# Fitting a minibinder to a bacterial hydrolase

A phenylalanine sits between two prolines on a loop of our target, a hydrolase from Betaproteobacteria. It shares the binding site with a stretch of hydrophobic helix and a pair of arginines. Facing them is a 90-residue minibinder with three helices.

Target sequence: MSTALPPLPAADETARPAASSFYRAPLWLPTSHAQTIVPALFARRPDVAYRRERWDTPDGDFIDVDWLAPPAGAAPGPLAPLAVLFHGLEGSSDSHYARVLMAAARARGWHGVVPHFRSCGGEMNRMPRFYHLADSAEVDWILRRLAKSHRGPLVVVGVSLGGNVLLRWLGERRGDTSIVATAAAVSTPIDVHAGGRALSQGFSMVYTRSFLKTLKWKALVKLEQYPGLFDKQALLAARTMHDFDDIVTAPLHGFADANDYWTQATTRPLLAAIDVPTLILNARNDPFLPASALPGPREVSRAVVLDQPEHGGHAGFMTGPFPGRIDWLPARVFEFCSRFTDHG

Starting binder: DDDEEELEELRDFLAQLAKGFANFRKRYKDRIKDDDLFDEKDEFFKRFGIGVDYDDVLDDDDGDESDEEVKDDLKRLRKGFKRLRDILDF

Computed backbone of the complex, before any changes:
Amino acid sequence: MSTALPPLPAADETARPAASSFYRAPLWLPTSHAQTIVPALFARRPDVAYRRERWDTPDGDFIDVDWLAPPAGAAPGPLAPLAVLFHGLEGSSDSHYARVLMAAARARGWHGVVPHFRSCGGEMNRMPRFYHLADSAEVDWILRRLAKSHRGPLVVVGVSLGGNVLLRWLGERRGDTSIVATAAAVSTPIDVHAGGRALSQGFSMVYTRSFLKTLKWKALVKLEQYPGLFDKQALLAARTMHDFDDIVTAPLHGFADANDYWTQATTRPLLAAIDVPTLILNARNDPFLPASALPGPREVSRAVVLDQPEHGGHAGFMTGPFPGRIDWLPARVFEFCSRFTDHG
Amino acid sequence: DDDEEELEELRDFLAQLAKGFANFRKRYKDRIKDDDLFDEKDEFFKRFGIGVDYDDVLDDDDGDESDEEVKDDLKRLRKGFKRLRDILDF
Repeated sequence: MSTALPPLPAADETARPAASSFYRAPLWLPTSHAQTIVPALFARRPDVAYRRERWDTPDGDFIDVDWLAPPAGAAPGPLAPLAVLFHGLEGSSDSHYARVLMAAARARGWHGVVPHFRSCGGEMNRMPRFYHLADSAEVDWILRRLAKSHRGPLVVVGVSLGGNVLLRWLGERRGDTSIVATAAAVSTPIDVHAGGRALSQGFSMVYTRSFLKTLKWKALVKLEQYPGLFDKQALLAARTMHDFDDIVTAPLHGFADANDYWTQATTRPLLAAIDVPTLILNARNDPFLPASALPGPREVSRAVVLDQPEHGGHAGFMTGPFPGRIDWLPARVFEFCSRFTDHG
Repeated sequence: DDDEEELEELRDFLAQLAKGFANFRKRYKDRIKDDDLFDEKDEFFKRFGIGVDYDDVLDDDDGDESDEEVKDDLKRLRKGFKRLRDILDF
């Protein structure tokens, strides 16, 4: 029976999702790129208010953490779940998926928090480093700090890059993950080599060019703070994520080169070790990762539920008439997670 | 050819987007008739040979959003369009 530990949905192909979990793209939004770009740029976003807090990191740096402001007149109780969101590459608490997930947490009477990875909160970080796909150590100290200050269950969601570091933490820390009640990883790269190749081809270069615009600007600022940190001429010439990771990310974070970084960041081998109830949600038409690179049911532990709809793009899952809404994504994620937050 | 395939994908994407803007304009026509956003995007789409036959935009229900919600939508559409142009390097 699929309800054992933590309720044990079967890890094999025999589990059947509830009818409410089916995703269907709007008729006006038929292609993978449209399903990716339109939600990010045009989808209706709920208003959420945050209160910002700055945390000093152990290495003398800082991150900014946005706490979901409670609804007027009704703060969640101290035992209510805390929804924690790890954002994607160059994302923030303002990202389309962040706003809808936080609004959904608020509607459930939950607390919410969006910790920003280094440099993503609006102010450049202090130390000669950024953030990366393999930084489960950053996730670890954030989650342990949250667990010390919050008495209710932690519901941890990661999107794209944020999902990858979350899956790494869950797999690497097997047996020492009890501070997290449940998790979801949305549109996670999983196979970073396959994702990197996908982003360097054809129309998908629009995504790479968009990422590089802000990443190069940040790298130039960091180079002013630390002259000689990396090769400026190589940085300016970079055209792919592989170029950028080879010049900036890998050397700053102790990887031999971009290929080493991508190999170490790949989470597919870790999925069988996960012992926290975890939803892994990937659209099969996500232009950031080919469907052939997605894990099968025999590659994950019994704690993991795979949901791989035919459509949804990259962190899109749009519904409704133009300009669209993002209702299905938070509903799917928190319907799963709420099964593991029972405490009356 | 990769260049031809990329251009075809771009045109397909822009055609879908143009239809979405046209549907929104038709749905809220009385509340947005003087907004230059739609002229700016029509000029942009025209560069790619994309036009929308407004008679073919038939999935039009009466808009039930408040005036403030429509204003918020317009602000977001304008911001998103500016970012789209930046992403596509125009």

Each round makes one or more mutations in the running best, the top design up to that point. All structures and outcomes here are computed predictions rather than measurements, so real binding may differ.

## Helix 3 along the target's Leu41 and Phe42

Round 1. Is mutating the binder's leucine 84 to arginine predicted to raise binding?

Result: It isn't; predicted binding drops. Leu84, on helix 3, rests against the target's Leu41, whereas the arginine cannot be placed with confidence. A charged side chain probably suits this greasy spot poorly, and leucine stays.

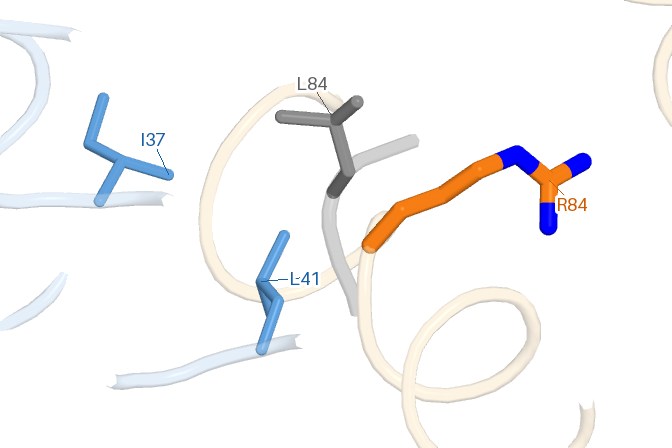
Leucine 84 to arginine near target Ile37 and Leu41, with the old side chain in gray, the new one in orange and target residues in blue. Only one of the repeated predictions is pictured each time, with dashes for its possible hydrogen bonds; the description keeps to bonds found in a majority of the models.

Round 2. Say we change arginine 76 to glutamine. Gain, loss, or no real change in modelled binding?

Result: No real change. Arg76, on helix 3, hydrogen-bonds to the backbone of target Phe42 and Ala43, but lies near the like charge of target Arg44. Glutamine instead bonds to the target's Leu41 backbone and touches Phe42. Relief from repulsion may offset the lost contacts. The starting design remains the running best.

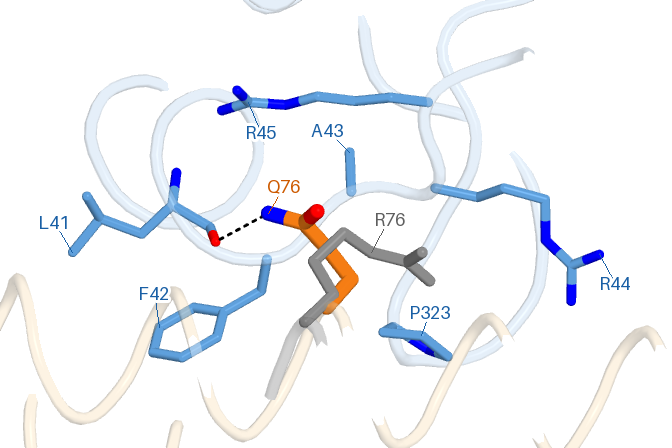
Arginine 76 to glutamine, with target Leu41, Phe42, Ala43 and Arg44.

## Helix 1 and the target's loops

Round 3. Is phenylalanine 24 to tyrosine neutral as far as predicted binding goes?

Result: No, it's beneficial. Either ring reaches from helix 1 to target Phe322 and Pro323. Elsewhere, binder Gln16 loses a hydrogen bond to target Thr31, and binder Arg27 loses touch with target Pro321. Tyrosine preserves the aromatic packing while adding a hydroxyl, but the contacts don't explain the gain. Tyr24 is carried forward.

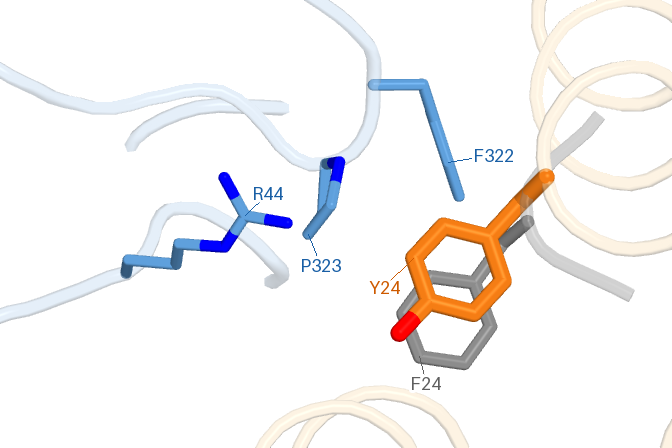
Phenylalanine 24 to tyrosine, with target Arg44, Phe322 and Pro323.

Round 4. Does glutamine 16 to threonine improve computed binding?

Result: Yes. Gln16 lies against target Pro30, while threonine meets Trp28 and Leu29 on the same loop. Its short, methyl-bearing side chain plausibly suits these hydrophobic neighbours better than a long polar amide does. Thr16 joins the running best.

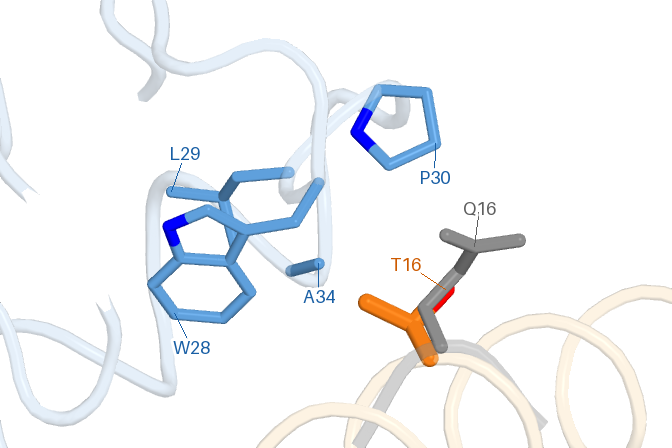
Glutamine 16 to threonine, with target Trp28, Leu29 and Pro30.

## Around the target's Ile37

Round 5. Is phenylalanine 13 to tryptophan expected to raise binding?

Result: It isn't; it is expected to lower it. Phe13, on helix 1, sits on target Ala34 and Ile37. Tryptophan also reaches Val38, but binder Glu9 loses target Phe203 and binder Thr16 loses target Leu29. The larger ring may nudge its neighbours off the surface, and Phe13 stays.

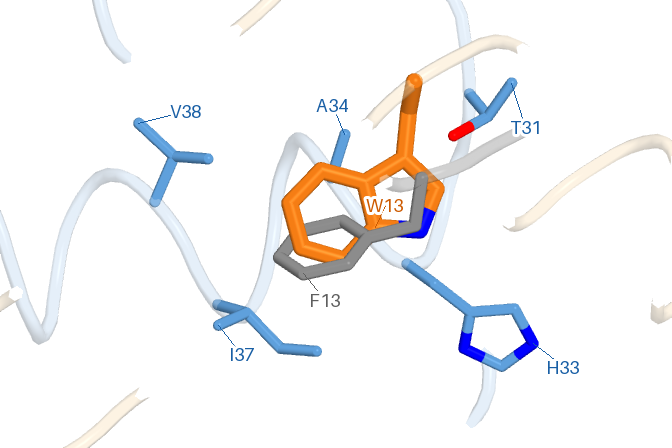
Phenylalanine 13 to tryptophan, with target Ala34, Ile37 and Val38.

Round 6. Suppose we mutate isoleucine 87 to leucine. Gain, loss, or no real change in predicted binding?

Result: No real change. This helix 3 position trades target Leu41 for Ile37 and Val206, and binder Arg83 gains a hydrogen bond to the backbone of target Ala40. One hydrophobic contact seems about as useful as another here. The running best keeps isoleucine.

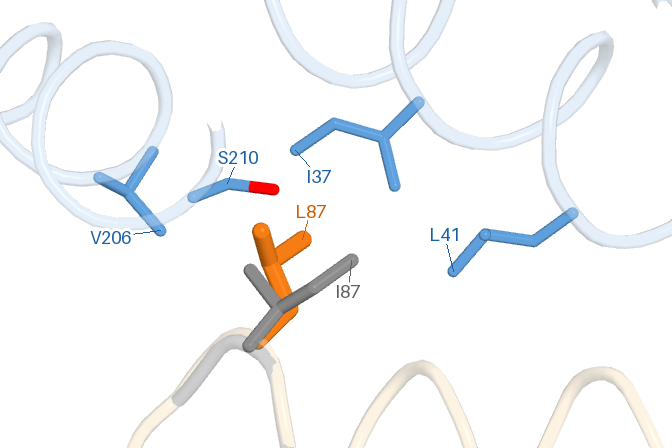
Isoleucine 87 to leucine, with target Ile37, Leu41 and Val206.

Round 7. Taken together, are glutamate 9 to arginine, phenylalanine 13 to tyrosine and phenylalanine 21 to leucine neutral for modelled binding?

Result: No, they're strongly detrimental. All three lie on helix 1. Arg9 gives up glutamate's contact with target Phe203. Tyr13 adds target Val38 to Ala34 and Ile37, bringing a hydroxyl into nonpolar surroundings. Leu21 holds target Phe322 but loses Phe42. Any of these could hurt, and they cannot be separated. New contacts elsewhere, including a salt bridge from binder Glu65 to target Arg325, don't compensate, and the set is dropped.

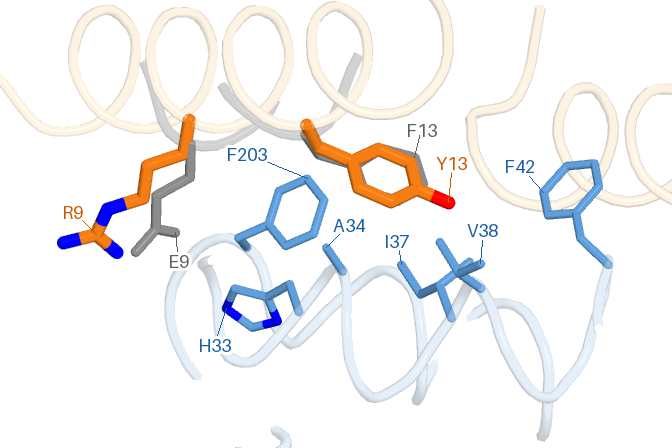
Phenylalanine 13 to tyrosine and glutamate 9 to arginine, with target Ala34, Ile37, Val38 and Phe203.

## Glutamates facing the target's Arg44 and Phe203

Round 8. Does glutamate 65 to leucine improve predicted binding?

Result: No, it's roughly neutral. Glu65, in a binder loop, forms a salt bridge with target Arg44, which leucine only grazes. The bridge appears dispensable, perhaps because binder Asp73 also pairs with that arginine. The mutation is not kept.

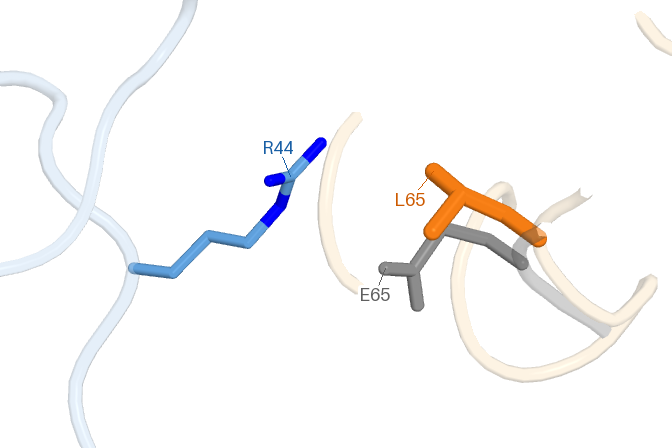
Glutamate 65 to leucine, with target Arg44.

Round 9. Does glutamate 9 to phenylalanine raise computed binding?

Result: It doesn't; it lowers it. The ring keeps glutamate's contact with target Phe203 and adds Thr31 and His33, while binder Leu17 parts from target Phe322. Bulk here may shift how helix 1 sits, so touching more of the target need not help. Glu9 stays.

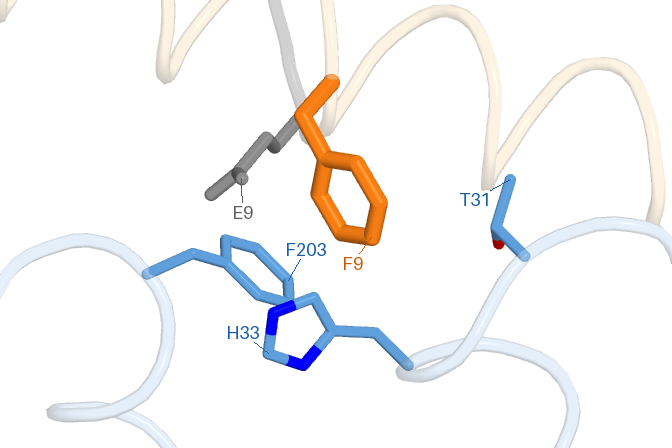
Glutamate 9 to phenylalanine, with target Thr31, His33 and Phe203.

## Beyond the contact surface

Round 10. Say we combine lysine 41 to alanine, glycine 63 to glutamate and arginine 85 to lysine in the binder. Gain, loss, or no real change in predicted binding?

Result: Gain. These positions lie in helix 2, a loop and helix 3, respectively, and none makes a lasting contact with the target before or after. Effects on the binder's fold or overall charge are possible, but the contacts offer no explanation and no single mutation can take the credit. All three enter the running best.

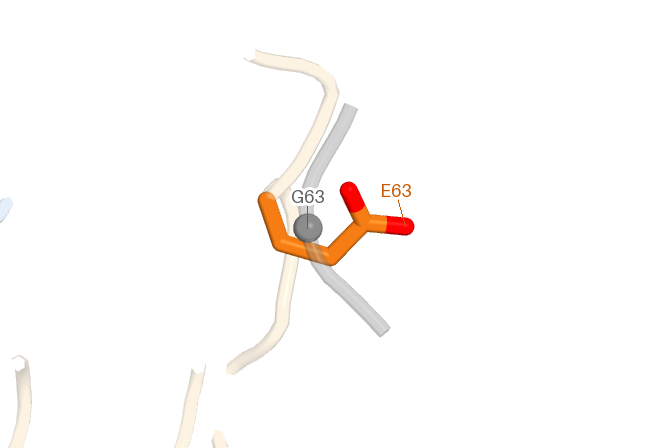
Glycine 63 to glutamate, with no target residue close enough to draw.

Round 11. Is phenylalanine 90 to leucine a neutral change for modelled binding?

Result: Yes, neutral. Neither side chain settles against the target from this position at the binder's tail, which probably explains the indifference. Phe90 remains.

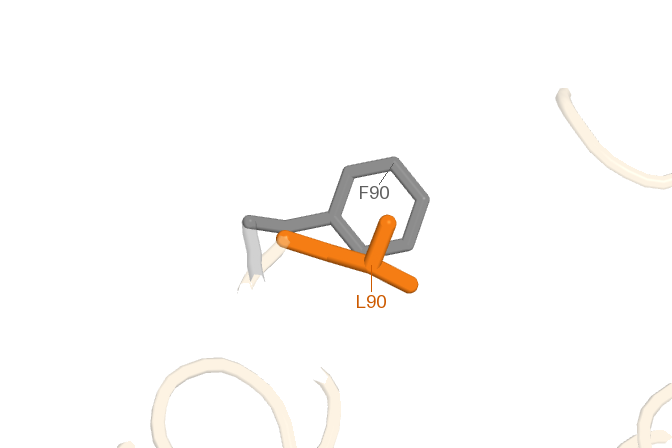
Phenylalanine 90 to leucine, with no target residue near enough to show.

## Around the target's Arg44 and Phe322

Round 12. Do tyrosine 28 to phenylalanine, glutamate 65 to lysine and leucine 77 to lysine together improve predicted binding?

Result: No, they make it much worse. Binder position 28 loses its glancing contact with target Arg44, and Lys65 replaces the salt bridge to that arginine with a like charge. Leu77, on helix 3, nestles against target Phe42 and Phe322, whereas lysine retains only Phe322. Binder Thr16, Leu17 and Arg76 lose contacts too.

Charge in an aromatic patch and repulsion from target Arg44 are both plausible causes, though neither is isolated. All three mutations are discarded.

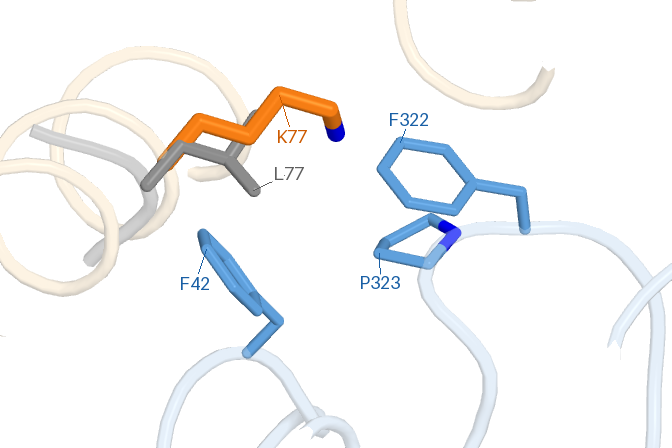
Leucine 77 to lysine, with target Phe42, Phe322 and Pro323.

## The target helix bearing Phe203 and Val206

Round 13. Does glutamate 9 to serine raise modelled binding?

Result: It doesn't; the prediction is flat. Serine touches target Phe203 as glutamate does, suggesting that this contact needs neither length nor negative charge. The running best keeps Glu9.

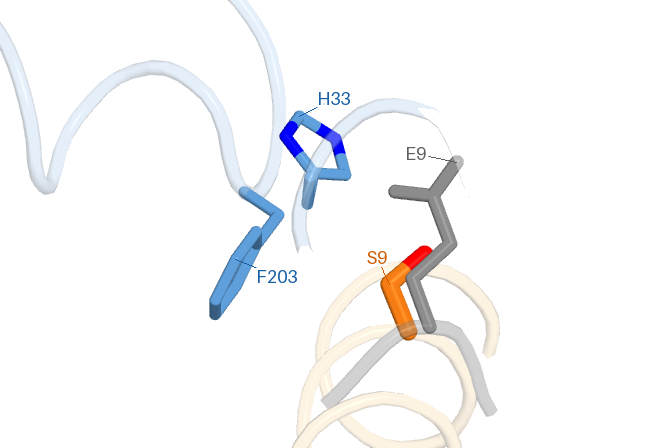
Glutamate 9 to serine, with target His33 and Phe203.

Round 14. Suppose we try isoleucine 87 to leucine again, now on the updated running best. Gain, loss, or no real change in computed binding?

Result: No real change. Leucine again swaps target Leu41 for Ile37 and Val206. Binder Leu84 picks up target Phe42, while binder Arg83 comes near the like charge of target Arg45. The two isomers look interchangeable, and Ile87 stays.

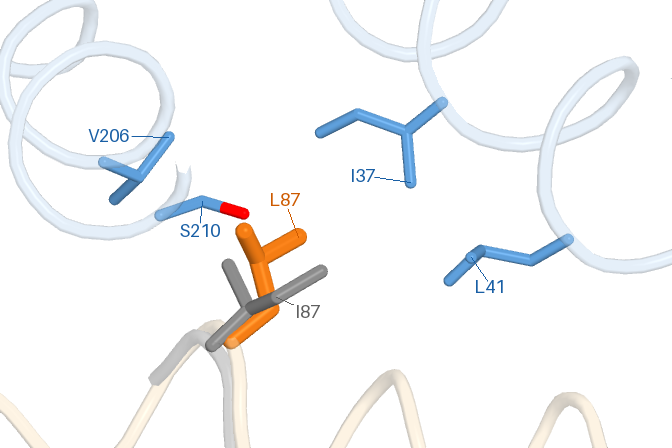
Isoleucine 87 to leucine, with target Ile37, Leu41, Val206 and Ser210.

## The whole interface

The best design overall comes from round 10 and is predicted to bind far better than the start, with a confidently modelled interface. It carries glutamine 16 to threonine, phenylalanine 24 to tyrosine, lysine 41 to alanine, glycine 63 to glutamate and arginine 85 to lysine.

Final binder: DDDEEELEELRDFLATLAKGFANYRKRYKDRIKDDDLFDEADEFFKRFGIGVDYDDVLDDDDEDESDEEVKDDLKRLRKGFKRLKDILDF

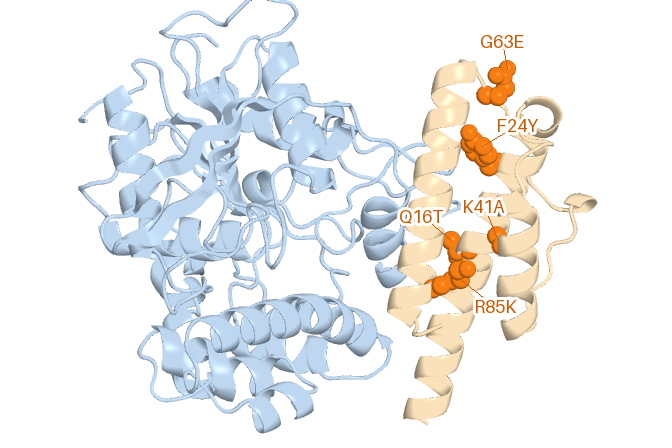
The final complex, with the target in pale blue, the binder in pale orange and side chains that differ from the start as orange spheres.

The predictions favor a hydrophobic face built from helices 1 and 3. Binder Leu17, Phe21 and Leu77 cover target Phe42 and Phe322, while binder Leu84 and Ile87 cover target Leu41, with leucine also acceptable at 87. Tyrosine is preferred to phenylalanine at 24, against the target's Phe322 loop, and compact threonine to glutamine at 16, beside target Trp28 and Leu29. At 13, phenylalanine fares best of the rings tried.

The polar contacts look more forgiving. Binder Glu65, Asp73 and Arg76 surround target Arg44, yet leucine at 65 or glutamine at 76 makes little difference, as does serine at 9.

The predictions argue against extra bulk at binder positions 9 and 13 and against arginine at 84. Positive charges at 9, 65 and 77 also deserve caution, though these appear only alongside other mutations.